# Editing a minibinder against an OmpR family response regulator

The target was a DNA-binding response regulator of the OmpR family, from Bacilli.

Target sequence: MFGKDKDVQVEGQDIKLTLKQYELLEYLIQNSGKILMREQIFDRVWGFDSDTTVAIVEVYVHHLRKKLEPFGYQKDIQTVRGIGYILKEK

Starting minibinder: QKEEKEEEIAEIILDYFIAYYIEAKEKGISMAEVKEAFRELKKMVEEGASIEEALSYFKKEFKKKAQ

Structure prediction before any mutation:
């Protein structure tokens, strides 16, 4: 059962954070071919009342790239310097 | 302890989503079809599908794509 509130603790491993990788991948796929600003990604995946900063987007993009790297698809996620990221279409 | 197990399961599900994405790219499946499949999987997870149910859905989808 996920989605339960976690106001009790914030330190250590956070179960909701492990689902953020899936939500990031899904958001990129749903908007393939479009440049998504870091702030858009942050707002969509982490939300308004998150206690982290937009910098977390870079960490999670890095993890997705690492999972794609053995298959040679890490470059499908492109950095648009100073702006954000795009998942390219063929 | 239990939180670590749930993290591991979420990573497994993420790995299956990534494998599906890669298979779709390899087979030339349109992004529209990929988007729809991901939407269905997200809906299953949000409605409380078990990990077993999500994995079964992926395995079925991969077999269909192999045809």
């Amino acid at each position: 059962m996920f989605g339960k509130d976690k106001d009790v603790q914030v330190e250590g491993q956070d179960i909701k954070l492990t689902l953020k990788q899936y939500e990031l991948l899904e958001y990129l796929i749903q908007n393939s071919g479009k440049i998504l600003m870091r702030e858009q990604i942050f707002d969509r995946v982490w939300g308004f009342d998150s206690d982290t900063t937009v910098a977390i987007v870079e960490v999670y993009v890095h993890h997705l790239r690492k999972k794609l790297e053995p298959f040679g698809y890490q470059k499908d996620i492109q950095t648009v310097r100073g702006i954000g990221y795009i998942l390219k279409e063929k | 302890q239990k939180e670590e197990k749930e993290e591991e399961i979420a990573e497994i599900i993420l790995d299956y989503f990534i494998a599906y994405y890669i298979e779709a790219k390899e087979k030339g499946i349109s992004m529209a079809e990929v988007k729809e499949a991901f939407r269905e999987l997200k809906k299953m997870v949000e409605e409380g599908a078990s990990i077993e149910e999500a994995l079964s859905y992926f395995k079925k989808e991969f077999k269909k794509k192999a045809q």

All structures here were modeled, and every effect on binding is a computed estimate that has not been tested in the lab.

## Helix 2 and the target's Glu26

The first candidate, K35E/K42R, performed about as well as the starting design in silico. On the binder's second helix, Arg42 preserved the lysine's salt bridge to target Glu26 and its packing against target Tyr22, but sat near the target's positive Arg44. Binder Glu35 gave up contact with target Ile29 and approached the target's negative Glu26. Despite these like-charge pairings, the edits had no clear net cost. The starting sequence remained the working design.

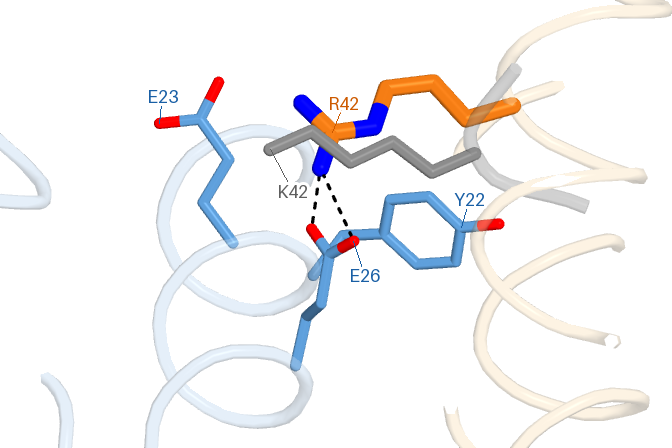
K42R beside target Tyr22, Glu23 and Glu26, with the old side chain in gray, the new one in orange and target residues in blue. Throughout, dashed lines are the polar contacts of just the one model drawn; the discussion ignores those that don't recur across predictions.

## Position 21 on helix 1

Y21L/L41I underperformed the working design by a wide margin, and the model could not place it reliably on the target. Binder Tyr21 had rested against target Ile29, Leu68 and Leu87 while hydrogen bonding to target Asp76, whereas binder Leu41 had only grazed target Tyr22. Leucine offers neither tyrosine's ring nor its hydroxyl, making position 21 the likelier cause.

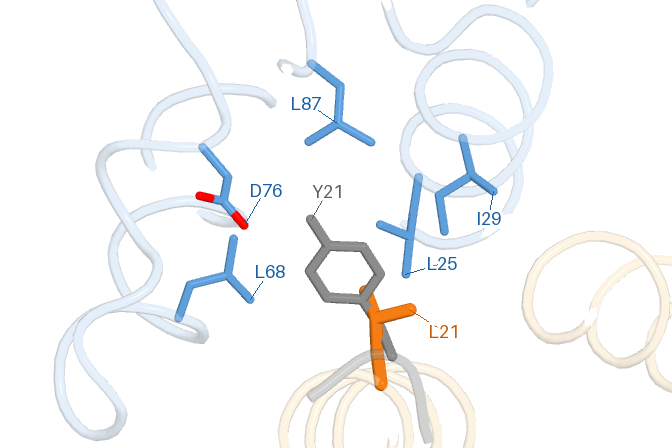
Y21L overlaid on the earlier pose, among target Leu25, Ile29, Leu68, Asp76 and Leu87.

Next came A10V/Y21K, which also underperformed badly and had no dependable binding mode. Lysine could in principle pair with target Asp76, but it would bring a charge into the hydrophobic patch that the ring had covered. Valine may also have crowded target Thr18, where the binder's small Ala10 had fitted. Neither pair was kept.

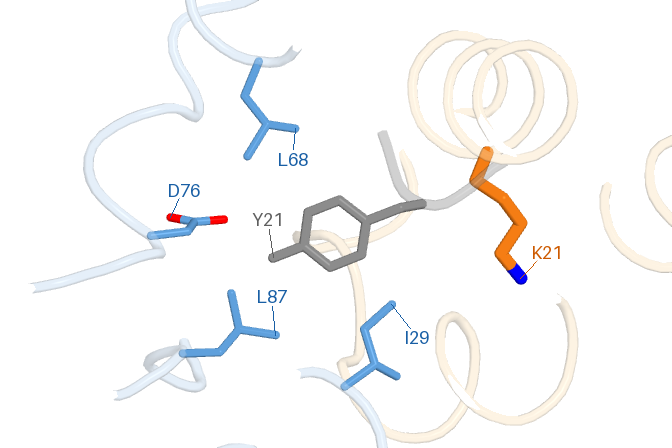
Y21K overlaid on the earlier pose, with target Ile29, Leu68, Asp76 and Leu87.

## Around the target's Tyr22 and Tyr73

I22V/K42T outperformed the working design in silico and replaced it. Binder Val22 still lay against target Phe71 and Tyr73, and although it no longer reached target Leu68, binder Ile18 picked up that contact. Thr42 exchanged the lysine's salt bridge for hydrogen bonds to target Tyr22 and Glu26, and binder Lys35 gained one to target Ser32. Shorter side chains may have let the helices settle more comfortably, though the gain could not be assigned to either edit.

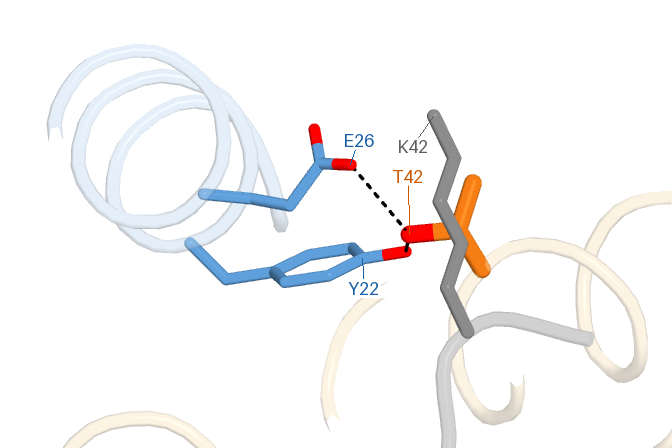
K42T next to target Tyr22 and Glu26.

With I18K/R39M, the candidate underperformed the new working design severely, and its position on the target became uncertain. Binder Ile18 had nestled among target Lys67, Leu68 and Phe71, so a lysine there would face both hydrophobic neighbors and a like charge. Methionine, meanwhile, could not reproduce the hydrogen bond from binder Arg39 to target Gln30. Both edits were dropped.

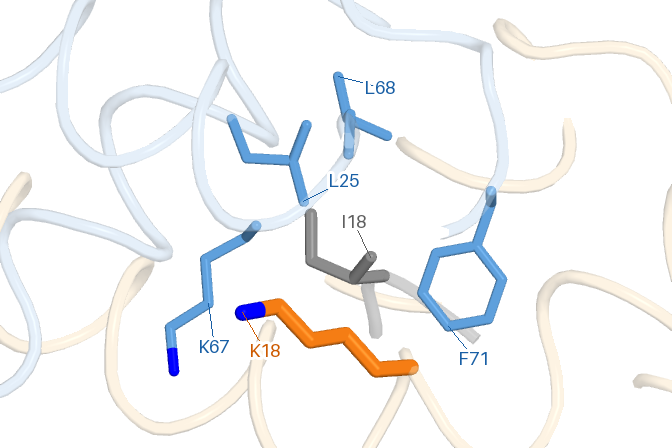
I18K overlaid on the earlier pose, near target Leu25, Lys67, Leu68 and Phe71.

D15Q/K25I likewise underperformed by a large margin and was discarded. No trustworthy arrangement of the complex emerged. Each edit removed a charge from a salt bridge, binder Asp15 having paired with target Lys67 and binder Lys25 with target Asp76. Those pairings plausibly helped hold helix 1 in register.

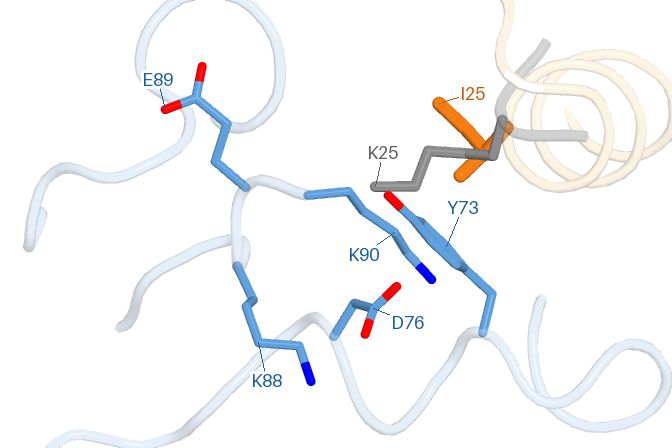
K25I with target Tyr73, Asp76, Lys88, Glu89 and Lys90.

The L14D/E26D candidate underperformed in silico and was set aside. Binder Leu14 had touched target Gln21 and Lys67, while Asp14 reached only Gln21, forming no salt bridge with the lysine. Binder Asp26 added a hydrogen bond to target Tyr73, but binder Thr42 lost its bond to target Glu26. Giving up hydrophobic surface at position 14 was one reasonable explanation.

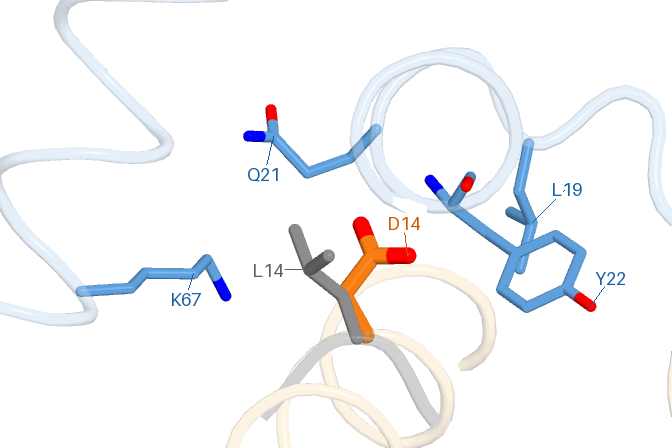
L14D near target Leu19, Gln21, Tyr22 and Lys67, with the old binder overlaid on the new pose.

## Helix 2 along the target's Ile29 and Gln30

F38Y/R39N underperformed the working design, which stayed as it was. Binder Tyr38 covered target Leu25, Glu26 and Ile29 just as phenylalanine had, but the shorter Asn39 lost the hydrogen bond to target Gln30. Binder Thr42 also lost its bond to target Tyr22. The missing bonds, or the cost of fitting a hydroxyl into a packed site, could have accounted for the decline.

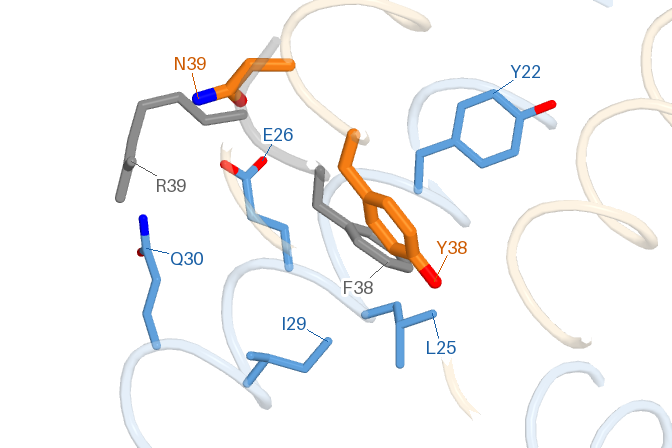
F38Y and R39N opposite target Tyr22, Leu25, Glu26, Ile29 and Gln30.

The single edit K35T came out roughly level with the working design and was not adopted. Threonine still touched target Gln30 but lacked the lysine's contact with target Ile29 and its hydrogen bonds to target Gln30 and Ser32. Other binder residues may have compensated: Met31 met target Ile29, and Lys25 bonded to the backbone of target Glu89 and Lys90.

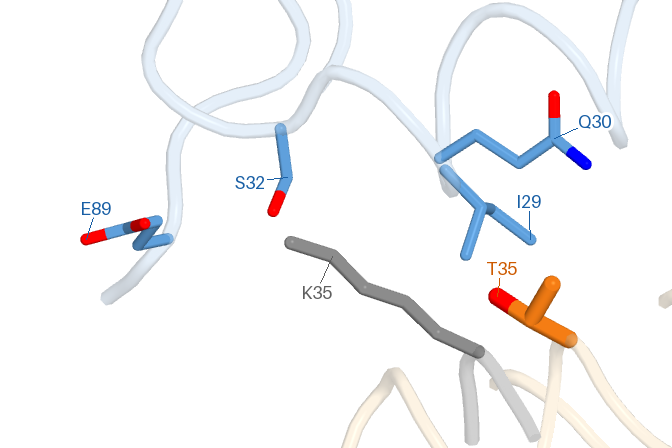
K35T alongside target Ile29, Gln30, Ser32 and Glu89.

## Side chains near the target's Tyr22 and Leu25

F17A outperformed the working design by a wide margin in silico and was carried forward. Even without the ring, binder Ala17 remained in contact with target Tyr22. Its neighbor Ile18 now reached target Leu25, while binder Val34 lost touch with target Ile29. Because the edit stood alone, the gain belonged to it. The phenylalanine had probably been too bulky for this spot, keeping helix 1 from seating closely.

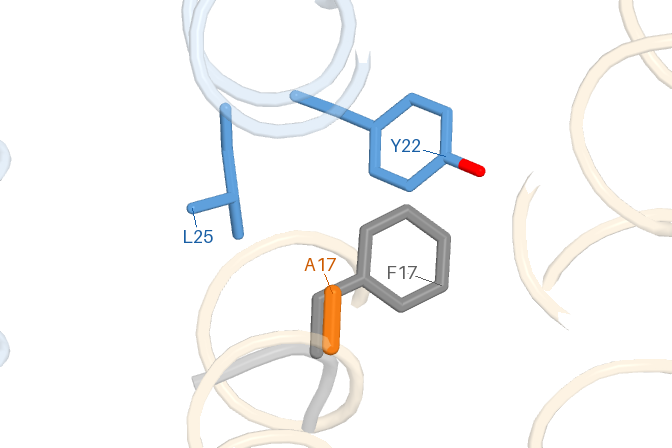
F17A facing target Tyr22 and Leu25.

Built on that design, K25R/F38L outperformed it and became the working design in turn. Binder Arg25 retained the contact with target Tyr73 and the salt bridge to target Asp76, and added a bridge to target Glu89. Arginine's broad charged group is well suited to spanning neighboring acids. Binder Leu38 no longer reached target Leu25 but held the phenylalanine's other contacts, and binder Val34 returned to target Ile29. Either the added charge pairing or the reduced bulk could have helped.

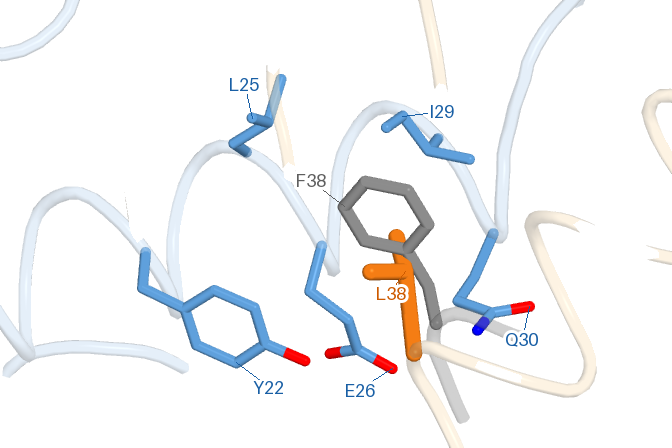
F38L against target Tyr22, Leu25, Glu26, Ile29 and Gln30.

## The rim of the interface and beyond

V45I/A66I outperformed the working design in silico, and both edits were kept. Neither binder position made a consistent contact with the target before or after, and some packing elsewhere disappeared, including that of binder Leu38 and Phe58 against target Tyr22. The contacts did not explain this gain, though better packing within the binder was one possibility.

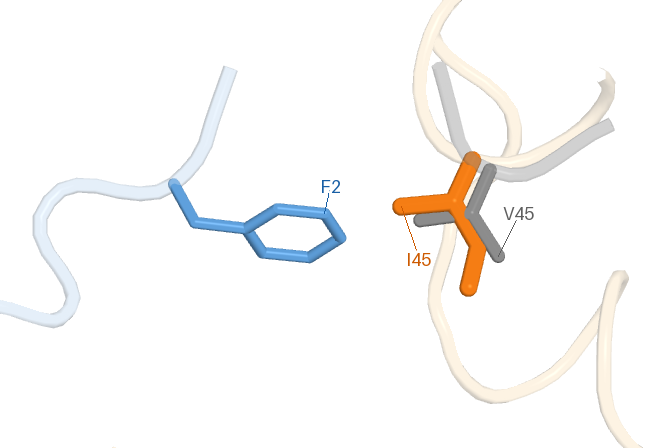
V45I shown with target Phe2.

The I13M/K35V candidate underperformed heavily and was rejected. Binder Ile13 had sat against target Tyr22, whereas methionine only brushed that ring and target Leu19. Binder Val35 lost the lysine's contact with target Ile29 and the backbone hydrogen bond to target Gln30. Farther away, binder Glu26 lost its hydrogen bond to target Tyr73 and binder Leu38 left target Ile29, suggesting a broader shift in fit.

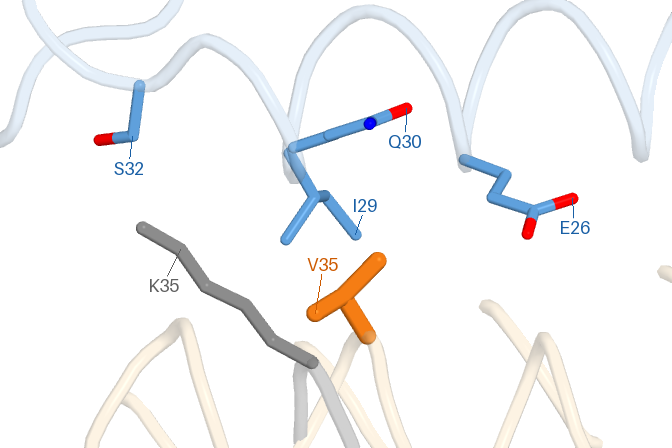
K35V, from I13M/K35V, beside target Glu26, Ile29, Gln30 and Ser32.

K35V/K59A also underperformed by a large margin, leaving the working design in place. Val35 did touch target Ile29 this time, but the backbone bond to target Gln30 vanished again, as did the same contacts of binder Glu26 and Leu38. Binder position 59 had no stable contact with the target, so suspicion fell on the shared valine. Losing that backbone bond could not be the whole story, since Glu35 and Thr35 had lacked it without clear harm in earlier designs. Valine's nonpolar character or the changed background may have mattered.

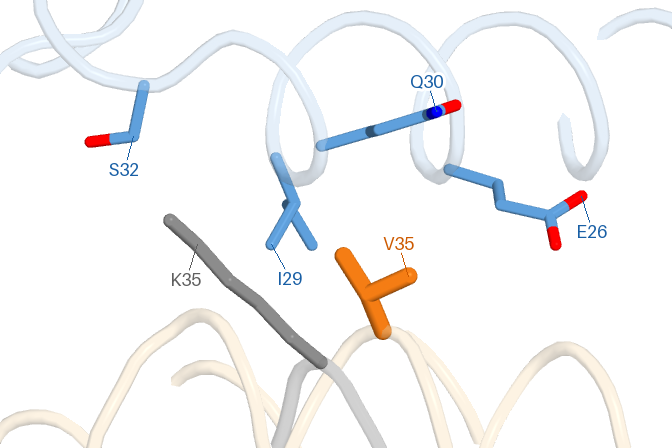
K35V, from K35V/K59A, beside target Glu26, Ile29, Gln30 and Ser32.

Tried alone, I13M underperformed in silico, though less severely than with K35V, and was not retained. Binder Met13 still lay against target Tyr22, and binder Leu38 even regained packing on that ring, so the contacts offered no clear reason. A flexible methionine may simply have fitted less well than a compact isoleucine.

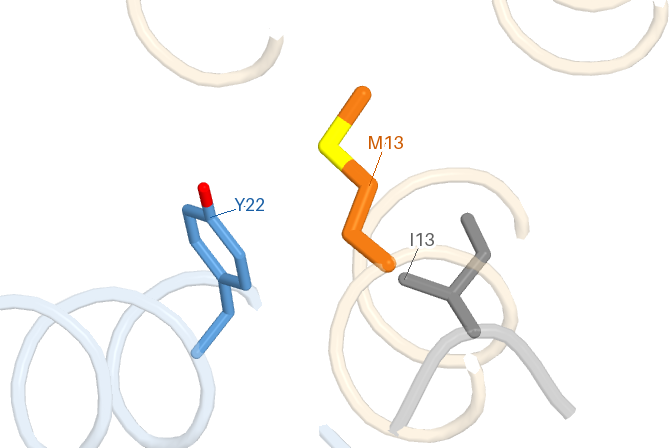
I13M next to target Tyr22.

## Binder positions 42 and 26

T42K/L55I greatly underperformed the working design and was dropped. Binder Thr42 had hydrogen bonded to target Tyr22 and Glu26, while the restored lysine only skimmed those residues and target Glu23. Position 55, on helix 3, made no lasting target contact in either form. The lost bonds were the more visible explanation, although an internal effect of L55I remained possible.

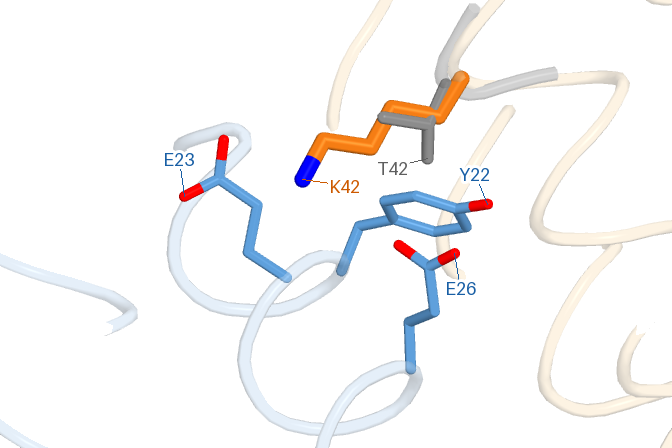
T42K near target Tyr22, Glu23 and Glu26.

E26R/K63E roughly matched the working design in silico and did not replace it. Binder Arg26 gave up the glutamate's hydrogen bond and packing with target Tyr73, making only glancing contact there and at target Phe71. Binder position 63 had no regular partner on the target. The bond to Tyr73 therefore looked dispensable, unless the second edit had masked its loss.

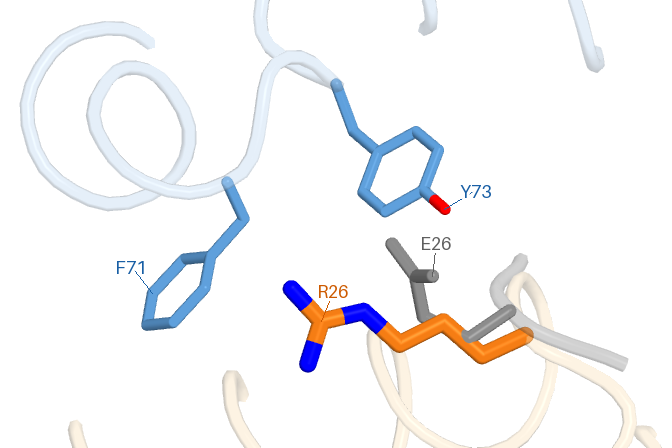
E26R beside target Phe71 and Tyr73.

Combining the edits as E26R/T42K gave a candidate that underperformed sharply and was not kept. Binder Arg26 rested on target Tyr73, and Lys42 found a salt bridge to target Glu23, but the threonine's hydrogen bonds were gone. So were binder Lys35's backbone bond to target Gln30 and binder Leu38's contact with target Ile29. Since E26R had been tolerated in the previous pair, T42K was the stronger suspect.

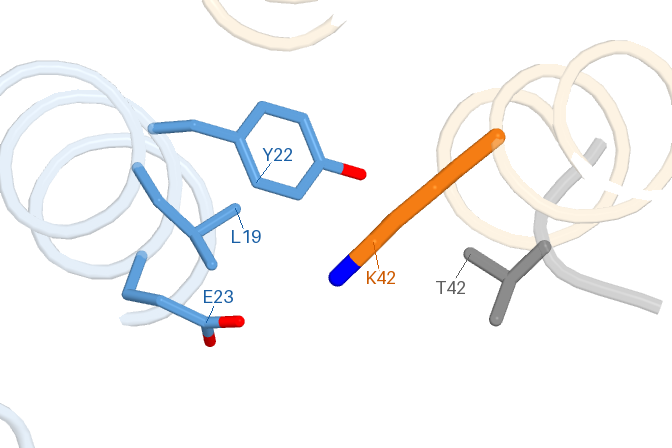
T42K with target Leu19, Tyr22 and Glu23, the old binder overlaid on the new pose.

I13M/T42K underperformed by a wide margin in silico, a larger drop than I13M had caused alone. Binder Met13 stayed against target Tyr22, and Lys42 formed a salt bridge with target Glu26 in place of the threonine's hydrogen bonds. However, binder Leu14 lost target Lys67, and binder Lys35 lost target Ile29 and its backbone bond to target Gln30. The long lysine appeared to disturb the surrounding fit even when it found an opposite charge.

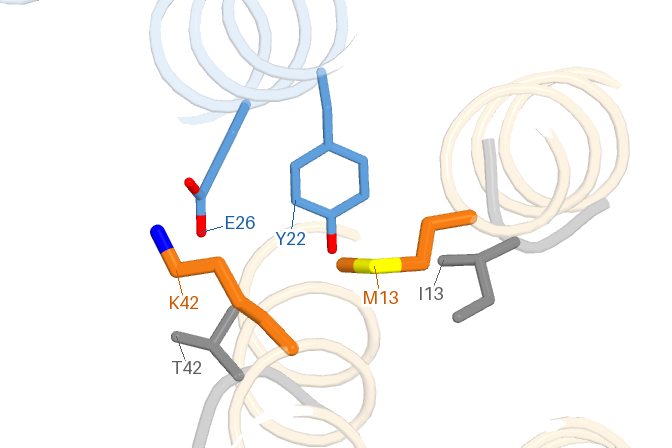
T42K and I13M with target Tyr22 and Glu26, the old binder overlaid on the new pose.

## The whole interface

The best design overall was the one reached with V45I/A66I, carrying F17A/I22V/K25R/F38L/K42T/V45I/A66I relative to the start. It far outperformed the starting design in silico, and its interface was predicted with confidence.

Final sequence: QKEEKEEEIAEIILDYAIAYYVEAREKGISMAEVKEALRELTKMIEEGASIEEALSYFKKEFKKKIQ

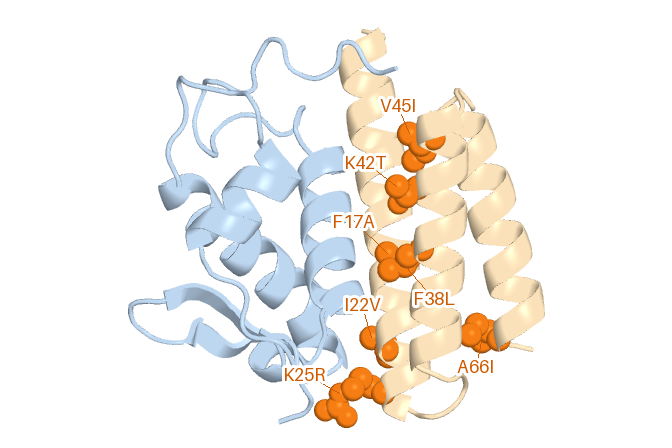
The whole final complex, with the target in pale blue, the binder in pale orange and side chains that differ from the start as orange spheres.

The predictions favored a hydrophobic stripe along binder helix 1: Ile13 against target Tyr22, Leu14 and Ile18 over target Leu25 and Lys67, and Val22 against target Phe71 and Tyr73. Binder Tyr21 combined ring packing on target Ile29, Leu68 and Leu87 with a hydrogen bond to target Asp76. Complementary charges flanked the stripe, with binder Glu11 and Asp15 meeting target Lys67, and binder Arg25 bridging target Asp76 and Glu89.

Near target Tyr22, the models preferred small side chains. Alanine at binder position 17 had the clearest support, followed by a hydrogen-bonding threonine at 42. Elsewhere on helix 2, binder Val34, Lys35 and Leu38 covered target Ile29. Isoleucines at binder positions 45 and 66 helped as a pair without steady target contacts.

The predictions argued against a bulky ring at binder position 17, methionine at 13 and lysine at 42. Paired edits also cautioned, less conclusively, against valine at 35, charges at 14 or 18, replacing Tyr21 or Arg39, and removing the salt bridges at 15 and 25 together. The best predicted binding came from a closely fitting hydrophobic face, edged with matching charges, that left room for the target's Tyr22.